# Side-chain changes in a minibinder against a bacterial lumazine-binding protein

The surface that the binder covers on its target, a bacterial lumazine-binding protein, combines an aromatic and aliphatic patch with several charged groups. A helix presents tyrosine, phenylalanine and lysine, while nearby strands and loops supply leucines and acidic side chains. All structures and binding effects described here are computed, and only experiments could confirm them.

Target sequence: MSANQNINTVQDYEDVLAAMEGYVQGLKTGNVEQLKKTFHQDAVMYGHLGDDLSQGSIDNLYTYVEKFGAAPNIKTNLTVLHKTPTTAIVRIEMEHDAADEDFTDYHSLIKINGEWKVVAKLFHLYTK

Starting binder sequence: GLEELFDEEDMEDPDEVEREVEAAMERGVSFMDALHDYLERKAPRFVERQLERGRISGSPEEQEAARAAYLPQQMRYYFRLLRARRQERRQ

A model of the two together, with the target as the first chain:
Amino acid sequence: MSANQNINTVQDYEDVLAAMEGYVQGLKTGNVEQLKKTFHQDAVMYGHLGDDLSQGSIDNLYTYVEKFGAAPNIKTNLTVLHKTPTTAIVRIEMEHDAADEDFTDYHSLIKINGEWKVVAKLFHLYTK
Amino acid sequence: GLEELFDEEDMEDPDEVEREVEAAMERGVSFMDALHDYLERKAPRFVERQLERGRISGSPEEQEAARAAYLPQQMRYYFRLLRARRQERRQ
Repeated sequence: MSANQNINTVQDYEDVLAAMEGYVQGLKTGNVEQLKKTFHQDAVMYGHLGDDLSQGSIDNLYTYVEKFGAAPNIKTNLTVLHKTPTTAIVRIEMEHDAADEDFTDYHSLIKINGEWKVVAKLFHLYTK
Repeated sequence: GLEELFDEEDMEDPDEVEREVEAAMERGVSFMDALHDYLERKAPRFVERQLERGRISGSPEEQEAARAAYLPQQMRYYFRLLRARRQERRQ
């Protein structure tokens, strides 16, 4: 199998979105193990949580979810901003996360062994 | 649900929360961990209050459910409150 196809297919777009729906479902149910399936083990995340910069390992997301729990009322909108056969950038608009906060996420994905994995998460926290 | 059981005496003193969180951060603990650790230390007293008031039985399942409701709710409230206070001090 080769993850490095020369064209973007409809199925590839659907596979990228399915990976990001897995992320959304993991947030909704507070399921860290589902989140770990979406993110590469070496993935990183950056964003401001007010005055603090959240930075470094994607483990910060898992810790956040462990501390705040599930987001049963989360609402999302997913947009593939751009993709190639092996890379993708997805924007997620997010309302009512586990801390009852709103975010815009940018996710960078790479295809590894036929599976799309997030390797970097950038986020913006909106003030209420 | 258990959210309906929270009243004024179930809330922690925000000035104490702020002081304890800031002291932990000076020792190198992250803001989120400092807040969670403080609230986790307070959760047993919340559970005791629910038992004393007859809002829950003494069963292990109900006690854990009360703790599980307390921590995320208090985290959400003080996470927002303390960020707002820190932002005000920087202005």

The 91-residue binder meets this surface with its second and third helices. Its Met32, His36, Met75 and Phe79 lie against the patch formed by the target's Leu49, Tyr64, Lys67 and Phe68, and arginines along helix 3 reach toward the target's Asp51, Asp52 and Glu101. Each step alters the best design so far, called the parent, and is compared with it.

1. Binder Arg83, on helix 3, forms a salt bridge with target Glu101 and is changed to Tyr. Against the parent, Arg83 to Tyr likely loses on binding, and Arg stays. The variant cannot be placed on the target with confidence, so its contacts are unknown. A neutral ring presumably cannot replace the charge pair.

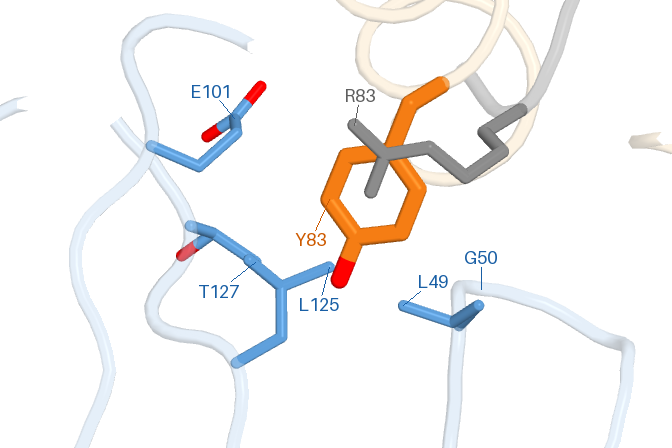
Arg83 to Tyr, with the old side chain in gray, the new one in orange, and target Leu49, Gly50, Glu101, Leu125 and Thr127 in blue. Only one of the repeated predictions is pictured each time, with dashes for its possible hydrogen bonds; the text goes by what most predictions agree on, which may be fewer bonds.

2. Phe31 to Met alters a helix 2 residue that only grazes target Asp52. The result is probably a better binder, and it becomes the parent. Met31 makes a backbone hydrogen bond to Asp52, while binder Arg86 shifts its salt bridge from Asp52 to target Asp51, and binder Arg90 stops resting against Asp51. The more flexible side chain may let the main chain settle closer to the target strand.

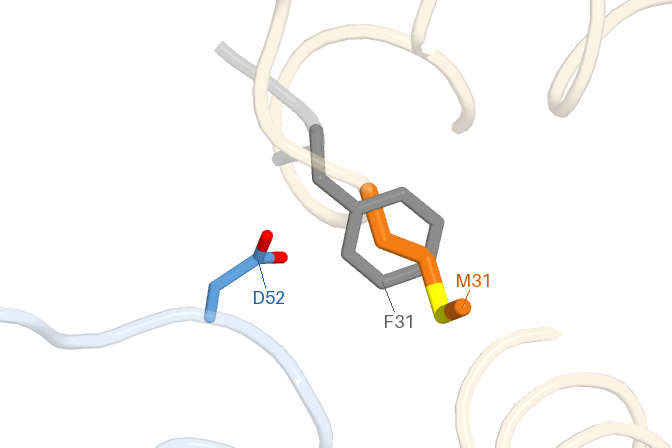
Phe31 to Met beside target Asp52.

3. Arg83 to Tyr is now made in the Met31 parent, where the arginine pairs with target Glu101 and also lies against target Leu125. Predicted engagement of the target wanes, and the change is dropped. Again no reliable bound arrangement emerges, which suggests that the need for arginine is not peculiar to the starting design.

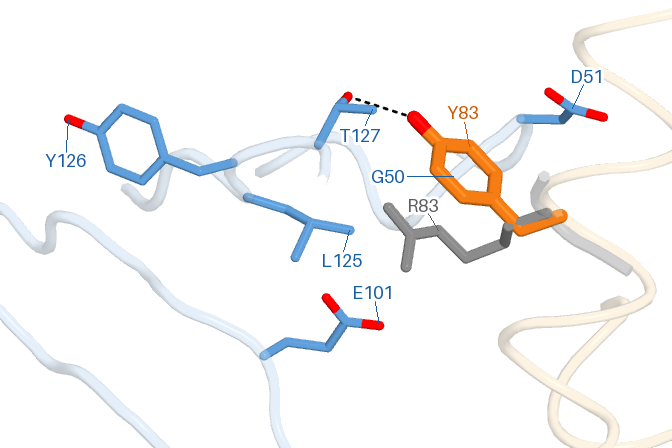
Arg83 to Tyr among target Gly50, Asp51, Glu101, Leu125, Tyr126 and Thr127.

4. Met11 to Leu falls in a binder loop that has no lasting contact with the target. Per the model, the change probably leaves recognition intact, and the parent is kept. Leucine also stays clear of the target, so this exchange of hydrophobic residues seems to have little to act on.

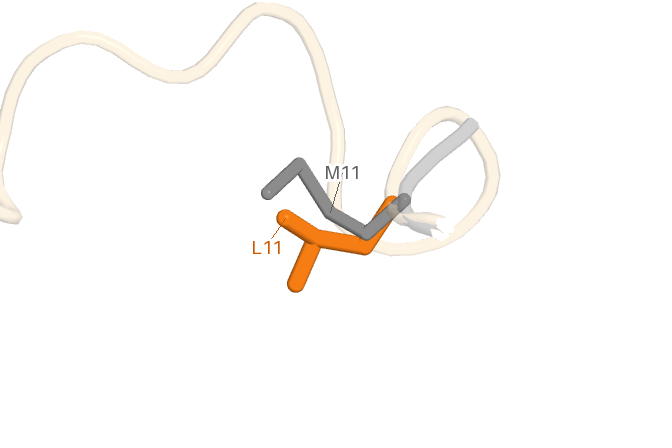
Met11 to Leu, with no target residue near enough to draw.

5. Arg76 to Glu and Arg80 to Tyr are made together on helix 3. Arg76 hydrogen-bonds to the backbone of target Ala98 and touches Ala99 and Asp100. Arg80 bonds to the backbone of target Asp100 and pairs with Asp100 and Glu101, though it sits near the like-charged target Lys128. With both changes, the binder is predicted to end up binding far worse, and neither is kept. No trustworthy complex is obtained. Removing two positive charges and adding a negative one beside an acidic loop is a plausible cause, but the share of each change is unknown.

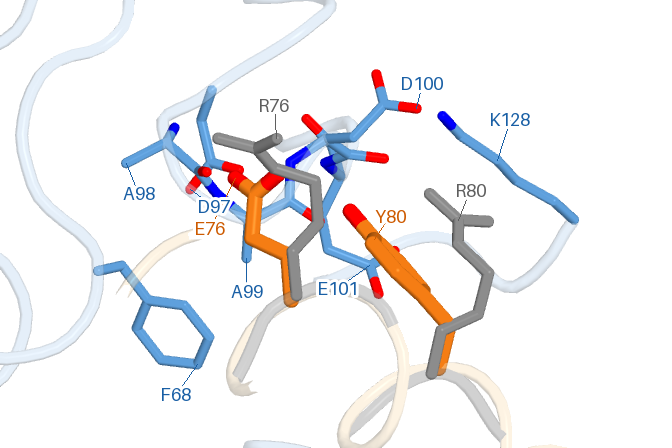
Arg76 to Glu and Arg80 to Tyr, laid onto the parent's pose, with target Phe68, Asp97 through Glu101, and Lys128.

6. Arg86 to Asp reverses the charge of a helix 3 residue that is paired with target Asp51. In predicted binding, the advantage goes to the parent, which stands. Asp86 now places a carboxylate near that of Asp51. Although binder Gln87 gains contact with target Thr127, this apparently does not make up for turning attraction into repulsion.

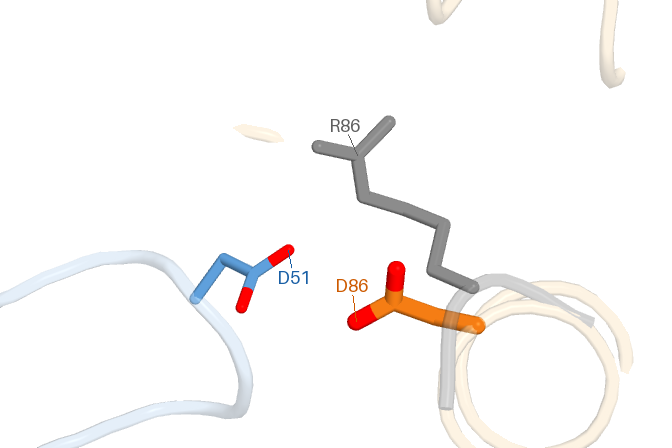
Arg86 to Asp beside target Asp51.

7. Glu4 to Asp, in a binder loop without stable target contact, accompanies His36 to Tyr on helix 2, where the histidine rests on target Lys67. Against the parent, the pair likely wins on binding, and both changes are carried forward. Asp4 remains out of contact, and Tyr36 still rests on Lys67. The larger ring may cover the lysine's aliphatic chain better, but the contact partners are unchanged and neither change is tested alone.

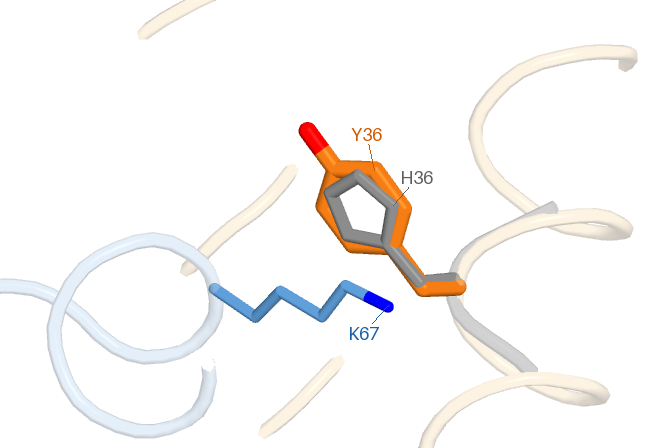
His36 to Tyr beside target Lys67.

8. Phe79 to Met replaces a helix 3 ring that lies against target Leu49 and Phe68. This is probably a far worse binder, and the parent is retained. The model finds no dependable placement for the variant. Methionine is hydrophobic too, so the patch may require the broad, rigid face of an aromatic ring.

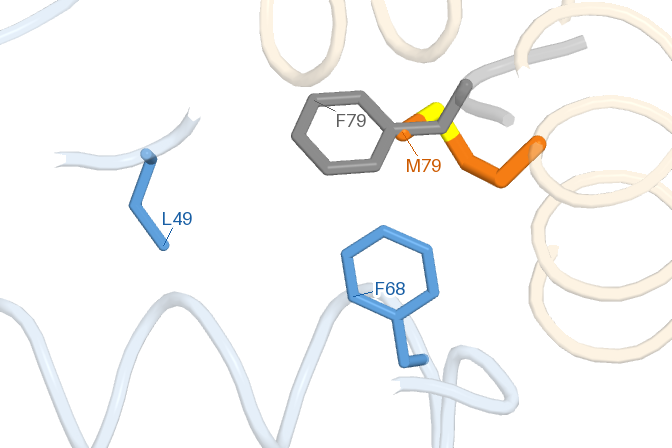
Phe79 to Met with target Leu49 and Phe68.

9. Gln87 to Val shortens a helix 3 side chain that just brushes target Thr127. Modelled engagement of the target persists essentially unchanged, and Gln stays. Valine makes no consistent contact, implying that the marginal touch contributes little in this parent.

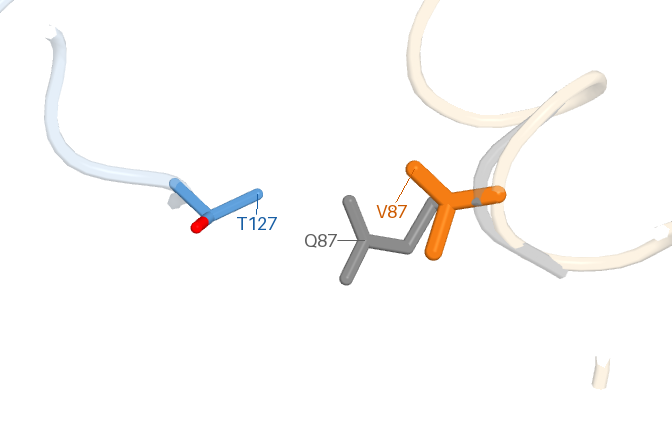
Gln87 to Val near target Thr127.

10. Tyr36 to Ala removes the ring lying on target Lys67, while Arg86 to Tyr replaces the charge partner of target Asp51. Per the model, the combination probably impairs recognition, and it is discarded. Ala36 still touches Lys67, and Tyr86 lies against Asp51 without a salt bridge. Binder Pro72 and Arg90 gain contact with target Phe68 and Asp51 respectively, while binder Arg76 leaves target Asp100. The smaller surface at position 36, the lost charge at 86, or both could be responsible.

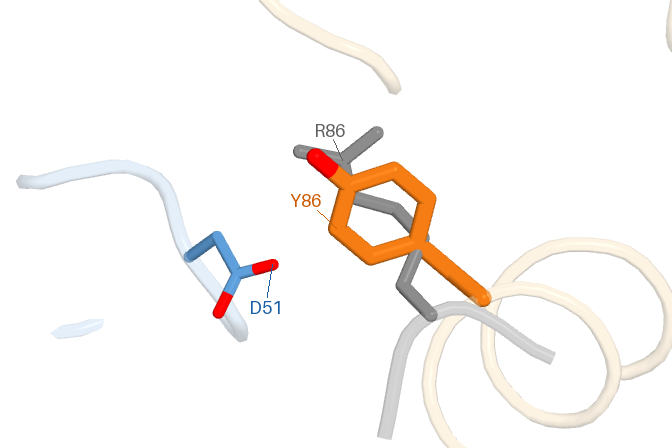
Arg86 to Tyr beside target Asp51.

11. Arg83 to Asp puts a short acid in place of the side chain that pairs with target Glu101 and touches Leu125. The binder is expected to end up binding worse, so Arg remains. Asp83 makes neither contact and only skims target Gly50. It is probably too short to reach the leucine, and its charge is unsuited to the glutamate.

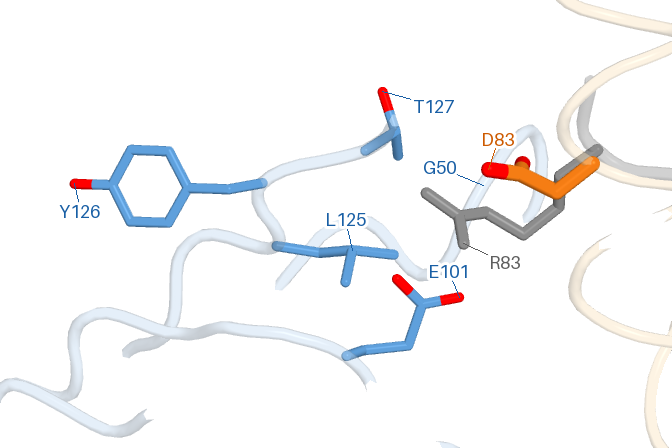
Arg83 to Asp with target Gly50, Glu101, Leu125, Tyr126 and Thr127.

12. Phe79 to Trp enlarges the ring that sits on target Leu49 and Phe68. In computed binding, a large advantage goes to the variant, which becomes the parent. Trp79 keeps both partners, extends onto target Ala99 and Glu101, and hydrogen-bonds to Glu101. Binder Arg83 gains a hydrogen bond to the backbone of target Tyr126, and binder Gln87 settles on target Thr127, although binder Arg80 loses its hydrogen bond and salt bridge to target Asp100. The indole likely suits this site because it preserves the aromatic face that methionine lacks and offers an NH donor at the acidic edge of the patch.

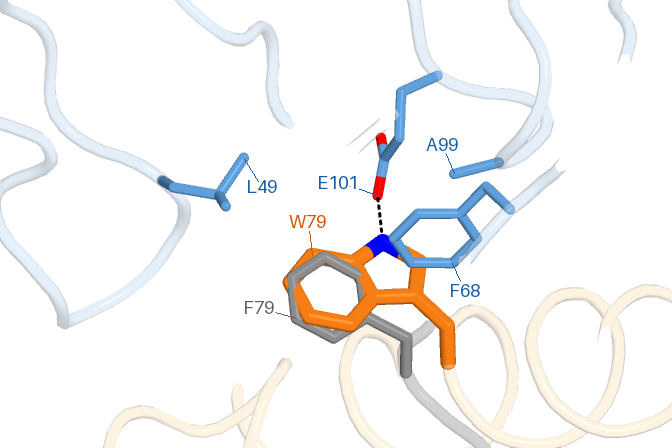
Phe79 to Trp with target Leu49, Phe68, Ala99 and Glu101.

13. Tyr36 to Glu exchanges the ring resting on target Lys67 for an acid. Against the parent, this change likely loses on binding and is not kept. Glu36 nevertheless stays against Lys67 and adds a salt bridge to it, and binder Pro72 gains contact with target Phe68. The contacts alone do not explain the loss. Possibly an exposed ion pair, which competes with water, is worth less here than a ring covering the lysine.

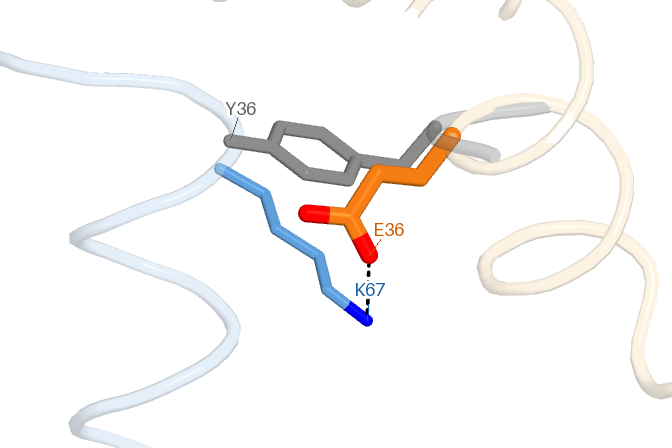
Tyr36 to Glu beside target Lys67.

14. Glu26 to Ala removes a charge from helix 1, at a position with no persistent target contact. It is probably a neutral change for binding, and the parent stands. Alanine has no partner on the target either and is well tolerated in helices, which may explain the indifference.

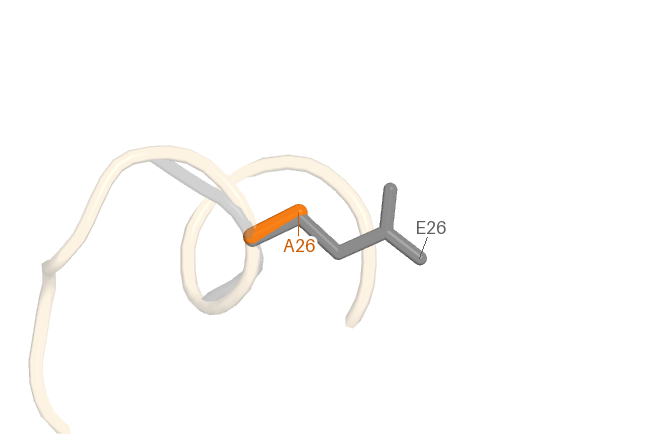
Glu26 to Ala, with no target residue near enough to draw.

15. Tyr36 to Phe takes the hydroxyl off the ring at target Lys67, and Pro72 to Ile replaces a helix 3 residue in glancing contact with target Lys67, Phe68 and Gly69. Predicted engagement holds about steady, and neither change is adopted. Phe36 stays on Lys67, and Ile72 lies against Phe68. Binder Arg76 trades its contact with target Ala99 for hydrogen bonds to the backbone of target Phe68 and Ala70. The hydroxyl may be dispensable, although the two changes could offset each other.

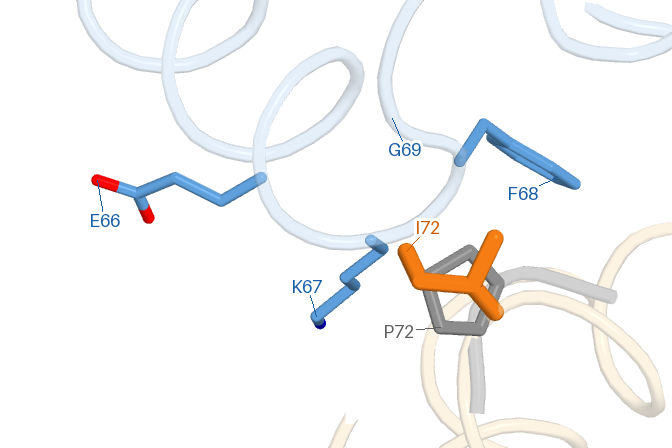
Pro72 to Ile with target Glu66, Lys67, Phe68 and Gly69.

16. Pro72 to Asn puts an amide at the same position, where proline lightly meets target Lys67, Phe68 and Gly69. According to the model, recognition is probably left as it was, and Pro stays. Asn72 hydrogen-bonds to the backbone of Lys67 and rests on Phe68. The new bond may only repay the cost of removing water from the polar groups.

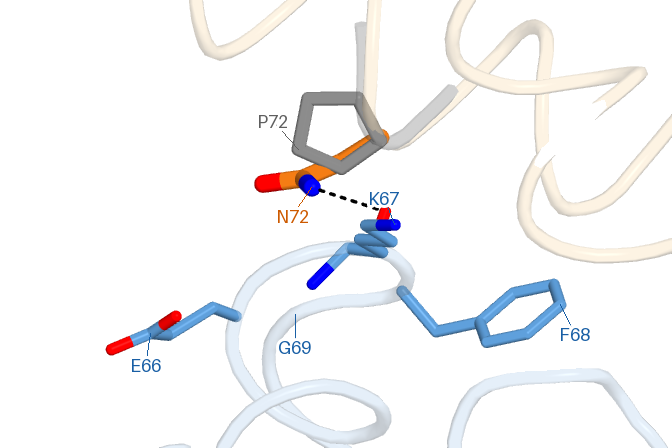
Pro72 to Asn with target Glu66, Lys67, Phe68 and Gly69.

17. Arg83 to Ile replaces a side chain that now pairs with target Glu101, lies on Leu125 and bonds to the backbone of Tyr126. The binder is predicted to end up binding far worse, and the change is rejected. Ile83 scarcely reaches target Gly50 and Glu101, though binder Arg80 regains its hydrogen bond to the backbone of target Asp100. Like Tyr and Asp, Ile lacks arginine's combination of reach and positive charge, which is the likeliest common explanation.

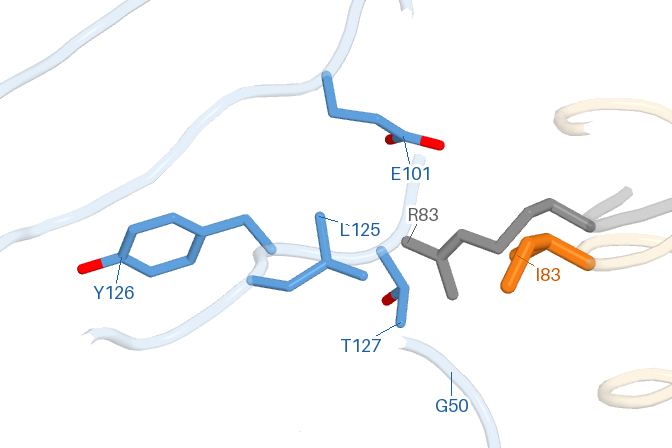
Arg83 to Ile with target Gly50, Glu101, Leu125, Tyr126 and Thr127.

18. Val17 to Ala trims a helix 1 residue that has no regular contact with the target. In predicted binding, variant and parent tie, and the parent is kept. Ala17 also lies outside the interface, and the smaller side chain seems not to disturb the helices that form it.

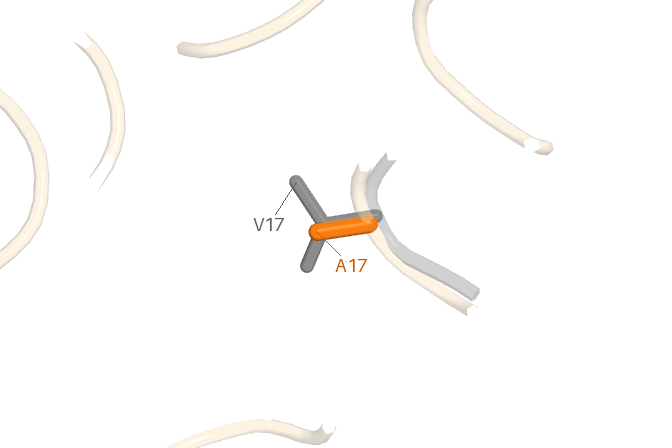
Val17 to Ala, with no target residue near enough to draw.

The best design overall is the one from step 12, which is predicted to bind far better than the starting design. It carries Glu4 to Asp, Phe31 to Met, His36 to Tyr and Phe79 to Trp.

Final binder sequence: GLEDLFDEEDMEDPDEVEREVEAAMERGVSMMDALYDYLERKAPRFVERQLERGRISGSPEEQEAARAAYLPQQMRYYWRLLRARRQERRQ

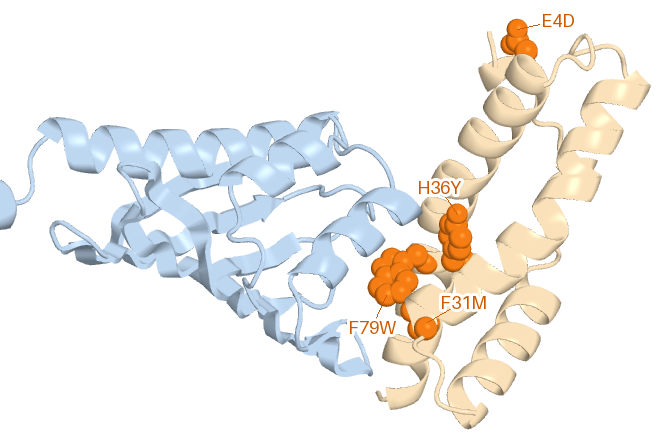
The whole final complex, with the target in pale blue, the binder in pale orange, and the side chains that differ from the start as orange spheres.

Against this target, the predictions favor a large aromatic residue flanked by long, positive side chains. The clearest preferences are for Trp at binder position 79, spanning target Leu49, Phe68 and Ala99 while bonding to Glu101, and for Arg at 83, reaching target Glu101, Leu125 and Tyr126. They also favor Arg at 86, opposite target Asp51, and the arginines at 76 and 80 beside the acidic loop, although those two are tested only together. On helix 2, Met is preferred to Phe at 31, and Tyr or possibly Phe at 36 appears to suit target Lys67. Binder Met32, Asp33 and Met75 also meet the target helix, and binder Arg90 pairs with target Asp51, but these positions are untested.

The predictions disfavor replacing the tested arginines, placing acids opposite the target's acidic residues, and giving up the ring at 79 or 36. An added polar contact is no guarantee of a gain, as Glu36 and Asn72 show. The changes tried at peripheral positions 72 and 87, and outside the interface at 11, 17 and 26, leave predicted binding about where it was.